# Substitutions in a nanobody against a Mycobacterium intracellulare DUF222 domain-containing protein

Target sequence: MYRWRAAPGRHPRGTWHVLALHQKESNNNMSDGLGWVNVPAHWWDLMAPPPAFNVIVVAAELASEGNSDMAASIVVDARQDPRWLGIAGVRTLAGLLAGHGAHERFNQLRADLIDRAAHQHGDDIDDRVTASLEAVSMAECYERQQMGRLAELTSGSPFGPRETATVAAQLVGGIVAIAAGDDTRPIFSALRDRFGITR

Starting nanobody, numbered sequentially along the chain: EVQLLESGGGLVQPGGSLRLSCAASGRTVKYDDMAWFRQAPGKERELVSEILFFGSIIYADSVKGRFTISRDNSKNTLYLQMNSLKPEDTAVYYCNAVPYRNGKSYDYWGQGTLVTVSS

Here is the predicted structure of the unmutated complex.
């Protein structure tokens, strides 16, 4: 596995740079057996282990408080199976946006991500934006129960499930922060209750 | 189980305003996803606006800028403020609640309130 090192003349930007570099060298087909291609199809019908889901919710809550780098560190350093982390991340994002207007919300989220990428550093799309757009598409497929398309997205991903989990948690946190305003803690308490997850 | 009761419909002239209310009873709907739908004669029921449990709001394109969804958790009530009403807004308006638990969701519907926009 290639570790992130600061290149001459560059500042590493928190754990996102570390995550993107790891993802490029730890593609979906790594021999460790923990990539998206190693997720049994029937796992999408099973409840995610509570510890994996708790990682996602803790990371999302940190992201909602403006601590996106710490949110990424929580997921990157988590001891749980990355495949379950990825599933939990996708499901949490899907469940957050589920509803009668889900299609429009997924479309708006994609448009917002693309617009932000175009306005931050010209028209550059980096690995974070690509991973985020992919996580949104996975969550939409899950919400619509388009499991064949979900399998195609996961098996074709240049990222692993841990990287997907990271951006999904950051997206959940960001979405809640924008919609909920000043204090997101009650929202994350309600999120746990809504999904039937105890601490 | 939740019961939803809409009120505030009526006859109004084009350009007028109405405020619809949906009073929920039986349990709190504070963290439900809630929505307003409408059904005009001869048409399918369509989404007007939705508010998710954490505050995310969607409007149908046809009502953006004219309608405002809100909720008052202290009164367990959902509202739809309808301004600049047009004849095409004539419909029966329905309140919807979705108490999403453990990955399951069930739709609860009110009986509807009629809004007529006519000269």
């Amino acid at each position: 596995m290639y570790r992130w090192r600061a290149a001459p003349g560059r500042h590493p930007r928190g754990t996102w740079h570390v995550l993107a570099l790891h993802q490029k060298e730890s593609n979906n087909n790594m021999s460790d057996g923990l990539g998206w291609v190693n997720v049994p199809a029937h796992w999408w019908d099973l409840m995610a282990p509570p510890p994996a889901f708790n990682v996602i919710v803790v990371a999302a809550e940190l992201a909602s408080e403006g601590n996106s780098d710490m949110a990424a560190s929580i997921v990157v350093d988590a001891r749980q199976d990355p495949r379950w982390l990825g599933i939990a991340g996708v499901r949490t994002l899907a469940g957050l946006l589920a509803g009668h207007g889900a299609h429009e919300r997924f479309n708006q989220l994609r448009a917002d991500l693309i617009d932000r990428a175009a306005h931050q550093h010209g028209d550059d799309i980096d690995d974070r934006v690509t991973a985020s757009l992919e996580a949104v598409s996975m969550a939409e497929c899950y919400e619509r129960q388009q499991m064949g398309r979900l399998a195609e997205l996961t098996s074709g991903s240049p990222f692993g499930p841990r990287e997907t989990a990271t951006v999904a948690a950051q997206l959940v946190g960001g979405i809640v922060a924008i919609a909920a305003g000043d204090d997101t803690r009650p929202i994350f308490s309600a999120l746990r209750d809504r999904f039937g997850i105890t601490r | 189980e939740v019961q939803l009761l809409e009120s505030g419909g009526g006859l109004v002239q084009p350009g007028g305003s109405l405020r619809l209310s949906c009073a929920a009873s039986g349990r709190t709907v504070k963290y439900d996803d809630m929505a307003w739908f409408r059904q005009a004669p001869g048409k399918e029921r369509e989404l007007v606006s939705e508010i998710l449990f954490f505050g995310s709001i969607i409007y149908a394109d046809s009502v953006k800028g004219r309608f405002t969804i809100s909720r008052d958790n202290s009164k367990n009530t959902l509202y739809l403020q309808m301004n600049s009403l047009k004849p095409e807004d004539t419909a029966v308006y329905y309140c919807n609640a979705v108490p999403y638990r453990n990955g399951k969701s069930y739709d609860y519907w009110g009986q509807g309130t009629l809004v007529t926009v006519s000269s």

None of these binders was made or assayed, so every structure and binding effect here is a prediction.

## Glutamine in place of Gly103

The first candidate put glutamine in place of Gly103, a CDR3 residue that grazed the target's Arg194. Predicted affinity fell sharply, and the starting design remained the template. The model could not place the candidate reliably. The loop may need a backbone shape that glycine adopts easily.

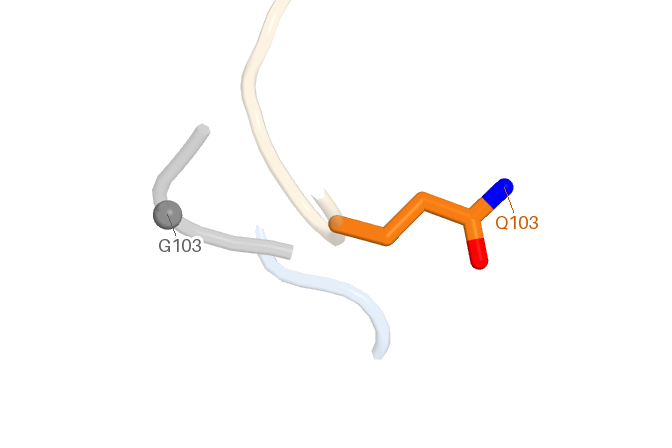
Glutamine in place of Gly103, overlaid on the earlier pose, with no target residue near enough to draw (close-ups show old side chains in gray, new ones in orange and target residues in blue). Throughout, dashed lines are the polar contacts of just the one model drawn; the text follows the consensus of the predictions, so the two can differ.

## Serine in place of Asn102

Serine went in place of CDR3's Asn102, which had hydrogen-bonded to the backbone of the target's Arg194 and Gly196. This was computed to be strongly unfavorable and was dropped. No dependable complex emerged, perhaps because serine was too short to stand in for the amide at Gly196.

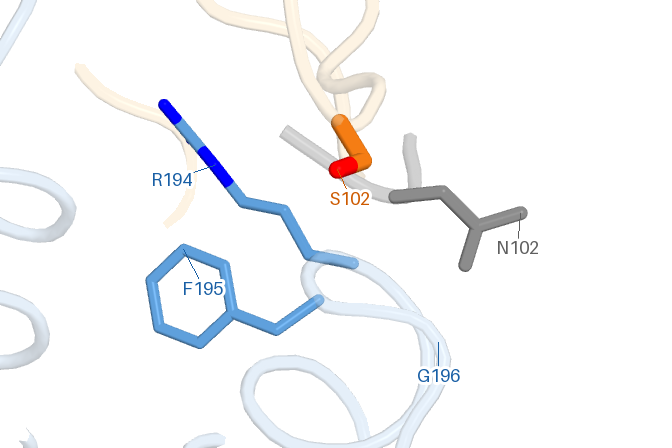
Serine in place of Asn102, overlaid on the earlier pose, with target Arg194, Phe195 and Gly196.

## Glutamine in place of Arg101

Next came glutamine in place of Arg101, a CDR3 residue in faint contact with the target's Arg194. Computed binding went up, making this the template.

Gln101 had no persistent contact, and the binder lost both Ile58's packing on target Glu104 and Asn102's backbone bond to target Arg194. Those losses do not explain a gain, though removing a positive charge near Arg194 may have eased repulsion.

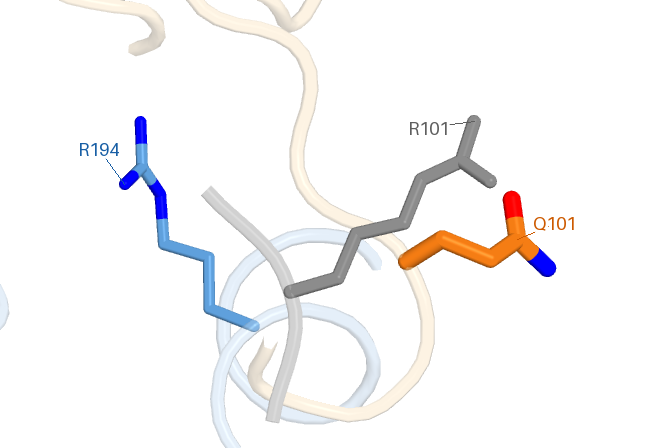
Glutamine in place of Arg101, with target Arg194.

## Substitutions at Gly55, Ile57, Ile58 and Asn102

This candidate combined leucine in place of Gly55, threonine in place of Ile57 and phenylalanine in place of Ile58, all in CDR2, with phenylalanine in place of Asn102. Gly55 had brushed the target's Ala179 and Ile57 its Arg105. Ile58 had rested against the target's Gly101 and Arg105, while Asn102 lightly touched its Asp193, Arg194 and Gly196.

By the model, the candidate was far less likely to bind, so the template stood. Its placement was uncertain. Three enlarged side chains could have caused crowding, but none can be singled out.

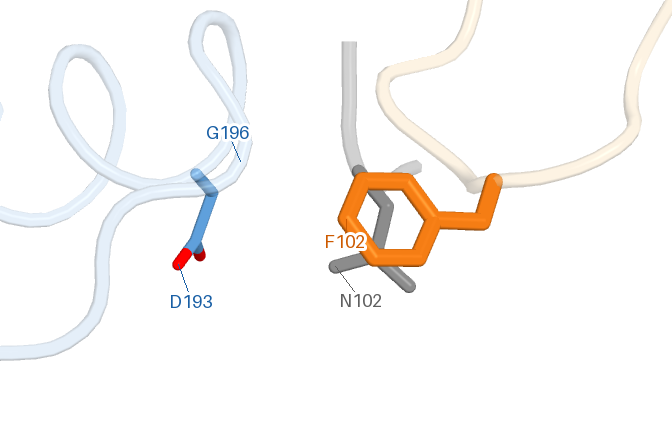
Phenylalanine in place of Asn102, overlaid on the earlier pose, with target Asp193 and Gly196.

## Aspartate in place of Ile58

With aspartate in place of Ile58, the contact with target Gly101 and Arg105 was probed alone. Predicted affinity fell steeply, and isoleucine stayed. The model found no convincing arrangement. A carboxylate might pair with Arg105, but losing nonpolar packing probably mattered more.

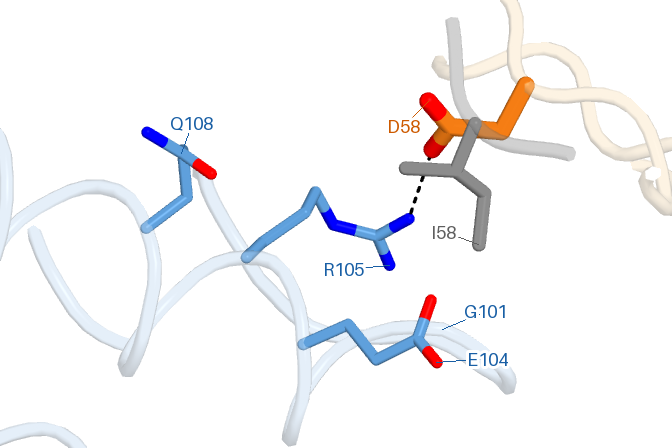
Aspartate in place of Ile58, with target Gly101, Glu104, Arg105 and Gln108.

## Glutamate in place of Ile58

Glutamate in place of Ile58 offered a longer acid to the same target residues, Gly101 and Arg105. Computed binding went far down, leaving the template unchanged. The pose was again unreliable, suggesting that extra reach did not compensate for the lost hydrophobic surface.

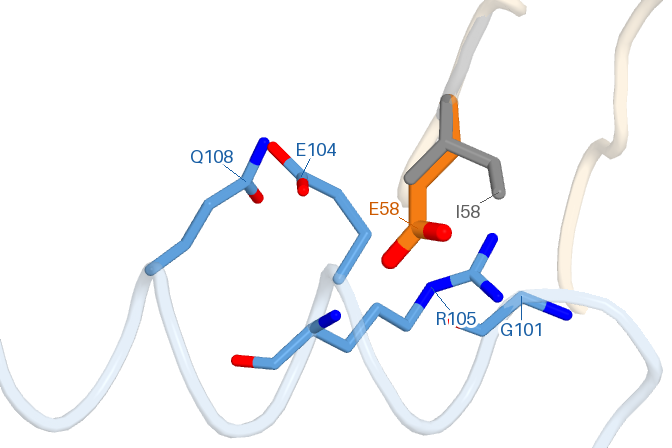
Glutamate in place of Ile58, overlaid on the earlier pose, with target Gly101, Glu104, Arg105 and Gln108.

## Tryptophan in place of Tyr31

In CDR1, tryptophan went in place of Tyr31, which lay against the target's Pro186, Ile187 and Ala190. The substitution was computed to be favorable and joined Gln101 in the template.

Trp31 kept all three partners, and its broader ring plausibly covered this nonpolar helical patch better. The gain came although the binder's Leu52 lost its packing on target Leu97, as did its Phe53 on target Ile187.

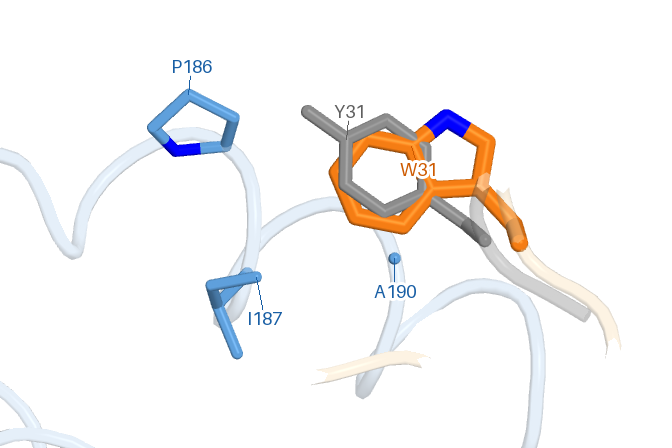
Tryptophan in place of Tyr31, with target Pro186, Ile187 and Ala190.

## Asparagine in place of Ile58

Asparagine in place of Ile58 brought a neutral amide to the spot against target Gly101 and Arg105. The model judged this candidate much less likely to bind, and it was set aside. With no trustworthy pose here either, negative charge alone seemed not to explain the results with the acids.

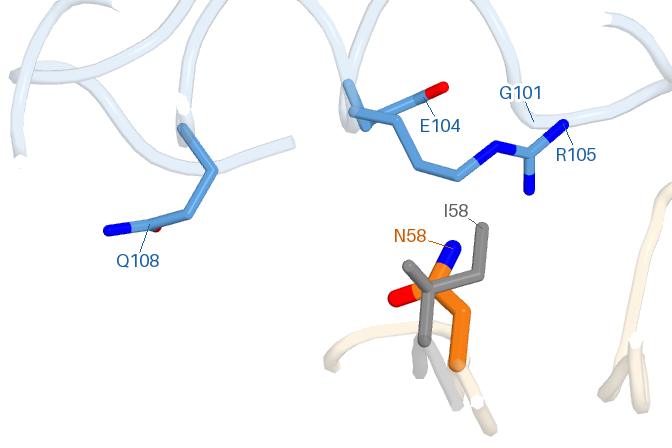
Asparagine in place of Ile58, with target Gly101, Glu104, Arg105 and Gln108.

## Phenylalanine in place of Trp31

Phenylalanine in place of Trp31 set a smaller ring where the indole had met target Pro186, Ile187 and Ala190. Predicted affinity fell a long way, so tryptophan was retained. The model settled on no clear complex. Reduced coverage may have contributed, but the contacts do not explain why phenylalanine fared so poorly where the similar tyrosine had been tolerated.

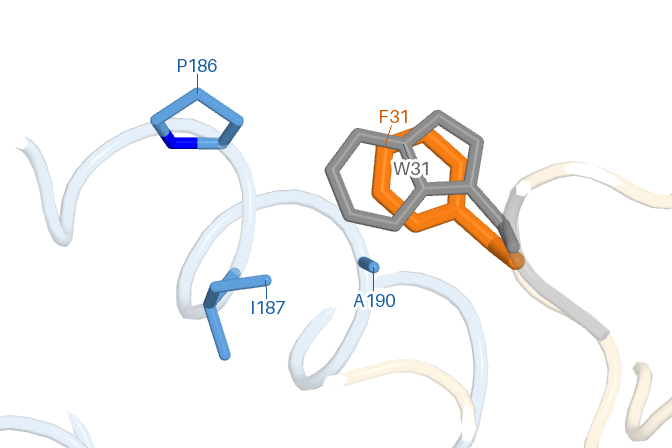
Phenylalanine in place of Trp31, with target Pro186, Ile187 and Ala190.

## Substitutions at Asp33, Phe53, Ser56 and Tyr100

This candidate had threonine in place of Asp33, leucine in place of Phe53, glycine in place of Ser56 and arginine in place of Tyr100. CDR1's Asp33 had formed a salt bridge with the target's Arg194, which CDR3's Tyr100 both leaned on and hydrogen-bonded. In CDR2, Phe53 had nestled among target Leu96, Ala190, Leu191 and Arg194, and Ser56 had hydrogen-bonded to target Arg105.

The set was computed to be highly unfavorable and was discarded. No credible pose remained. Altering three partners of Arg194, one of them to a like charge, was a plausible cause, though individual effects could not be separated.

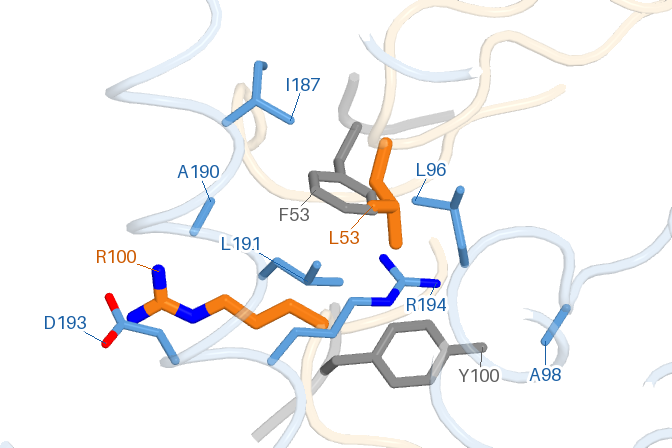
Leucine in place of Phe53 and arginine in place of Tyr100, overlaid on the earlier pose, with target Leu96, Ala98, Ile187, Ala190, Leu191, Asp193 and Arg194.

## Histidine in place of Ile58

Histidine in place of Ile58 presented a polar ring to target Gly101 and Arg105. Computed binding went down heavily, and the template held. This candidate also lacked a well-defined pose. Taken together, the substitutions here suggested a need for a compact, nonpolar side chain.

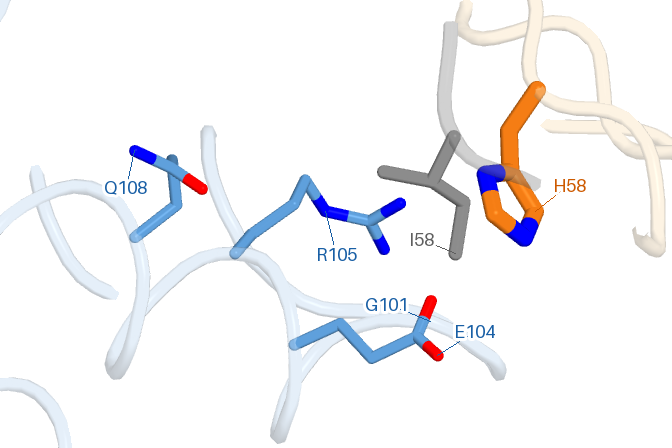
Histidine in place of Ile58, with target Gly101, Glu104, Arg105 and Gln108.

## Substitutions at Lys30, Pro99, Gln101 and Asp107

Glutamate in place of CDR1's Lys30 accompanied three CDR3 substitutions: aspartate in place of Pro99, arginine in place of Gln101 and serine in place of Asp107. Of the old residues, only Asp107 had a lasting contact, a hydrogen bond to the target's His100. The candidate was more likely to bind, by the model, and became the template.

Glu30, Asp99 and Ser107 made no persistent contacts, and the restored Arg101 only skimmed target Asp193 and Arg194. The binder's Asn102, however, gained backbone-to-backbone hydrogen bonds with both, plus packing on target Gly196. CDR3 may have settled into a better shape, though no single substitution can take the credit. Arginine's return suggested that the preference at position 101 depended on its surroundings.

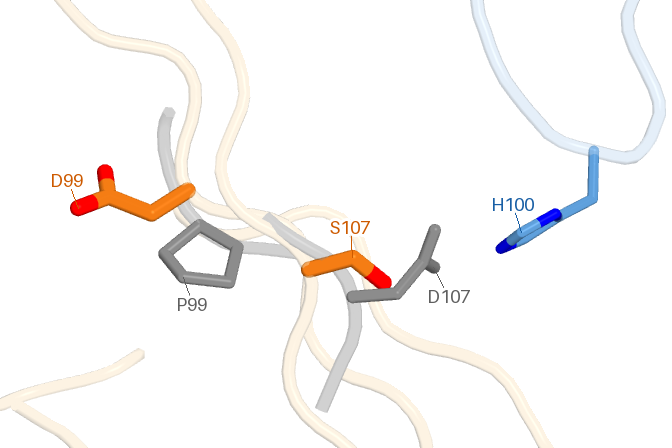
Serine in place of Asp107 and aspartate in place of Pro99, with target His100.

## Glycine in place of Tyr59

Glycine went in place of CDR2's Tyr59, which had only marginal contact with the target's Glu104. Predicted affinity was about the same, and the template kept its tyrosine. Gly59 made no regular contact, so the ring apparently contributed little to the interface.

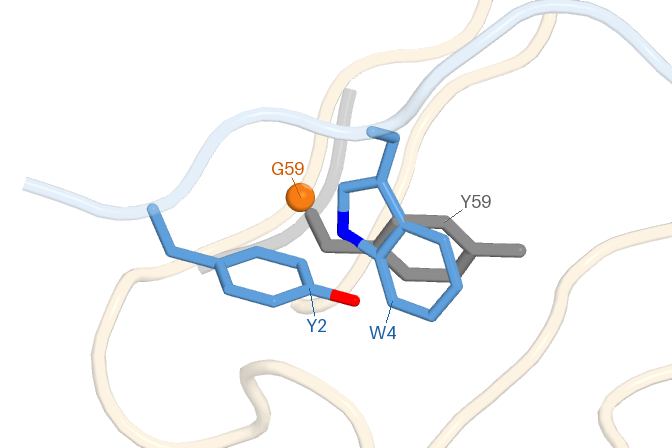
Glycine in place of Tyr59, with target Tyr2 and Trp4.

## Alanine in place of Leu52

Alanine in place of Leu52 shortened a CDR2 side chain that pressed against the target's Arg105. Computed binding went down, and leucine stayed. Ala52 scarcely reached Arg105, while the binder's Glu50 lost its packing on target Gly99 and its Asn102 on target Gly196. The smaller residue probably left a gap that loosened the fit.

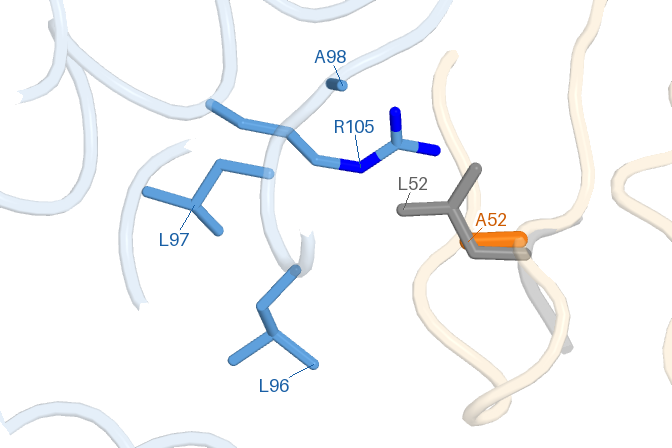
Alanine in place of Leu52, with target Leu96, Leu97, Ala98 and Arg105.

## Threonine in place of Ser56

Threonine went in place of Ser56, which had sat against the target's Tyr2 and hydrogen-bonded to both Tyr2 and Arg105. Predicted affinity fell markedly, and the substitution was not adopted. Thr56 made only glancing contact with target Arg105 and Ala179, and the hydrogen bonds were gone. Its extra methyl may have forced the hydroxyl and backbone out of position.

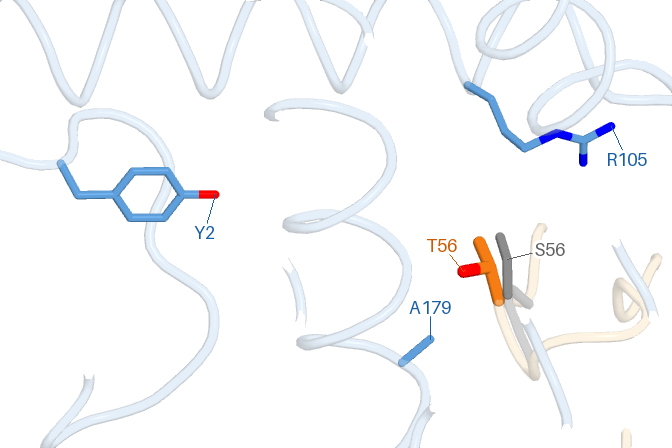
Threonine in place of Ser56, with target Tyr2, Arg105 and Ala179.

## What this target wants from a binder

The best design carried Glu30, Trp31, Asp99 and Ser107, with position 101 back at arginine. It had a confidently modelled interface and was predicted to bind far better than the start.

Final sequence: EVQLLESGGGLVQPGGSLRLSCAASGRTVEWDDMAWFRQAPGKERELVSEILFFGSIIYADSVKGRFTISRDNSKNTLYLQMNSLKPEDTAVYYCNAVDYRNGKSYSYWGQGTLVTVSS

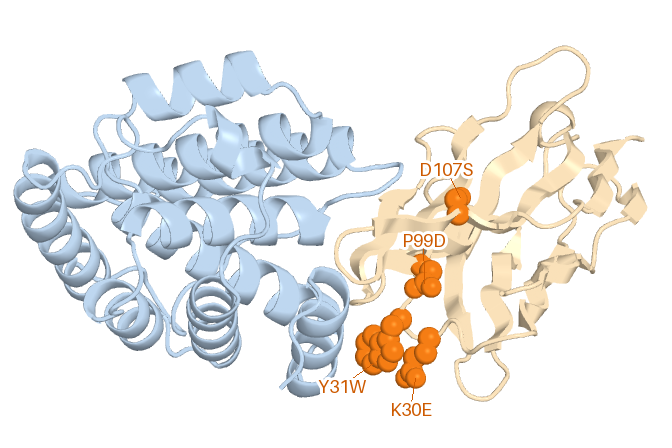
The final complex, with the target in pale blue, the binder in pale orange and side chains that differ from the start as orange spheres.

The predictions favor aromatic coverage of the target's nonpolar helical surface, with tryptophan the best residue tried at binder position 31. The binder's Phe53 covered target Leu96, Ala190 and Leu191, and its Phe54 covered target Tyr2, Leu96, Ile175, Val176, Ala179 and Ile187, though neither was varied alone.

Around target Arg105, the model favors hydrophobic Leu52 and Ile58, a small hydrogen-bonding Ser56 and a salt bridge from Glu50. Around target Arg194, it favors an acid at binder position 33, tyrosine at 100, and Asn102 and Gly103 for backbone hydrogen bonds. The binder's Phe37, Leu47, Glu50 and Asn96 surrounded target His100, and its Lys64 paired with target Glu104. Support for positions never varied alone rests mainly on modelled contacts.

The predictions argue against polar or charged residues at binder position 58, alanine at 52, threonine at 56, phenylalanine at 31, serine at 102 and glutamine at 103. Even a conservative substitution could be costly in the model.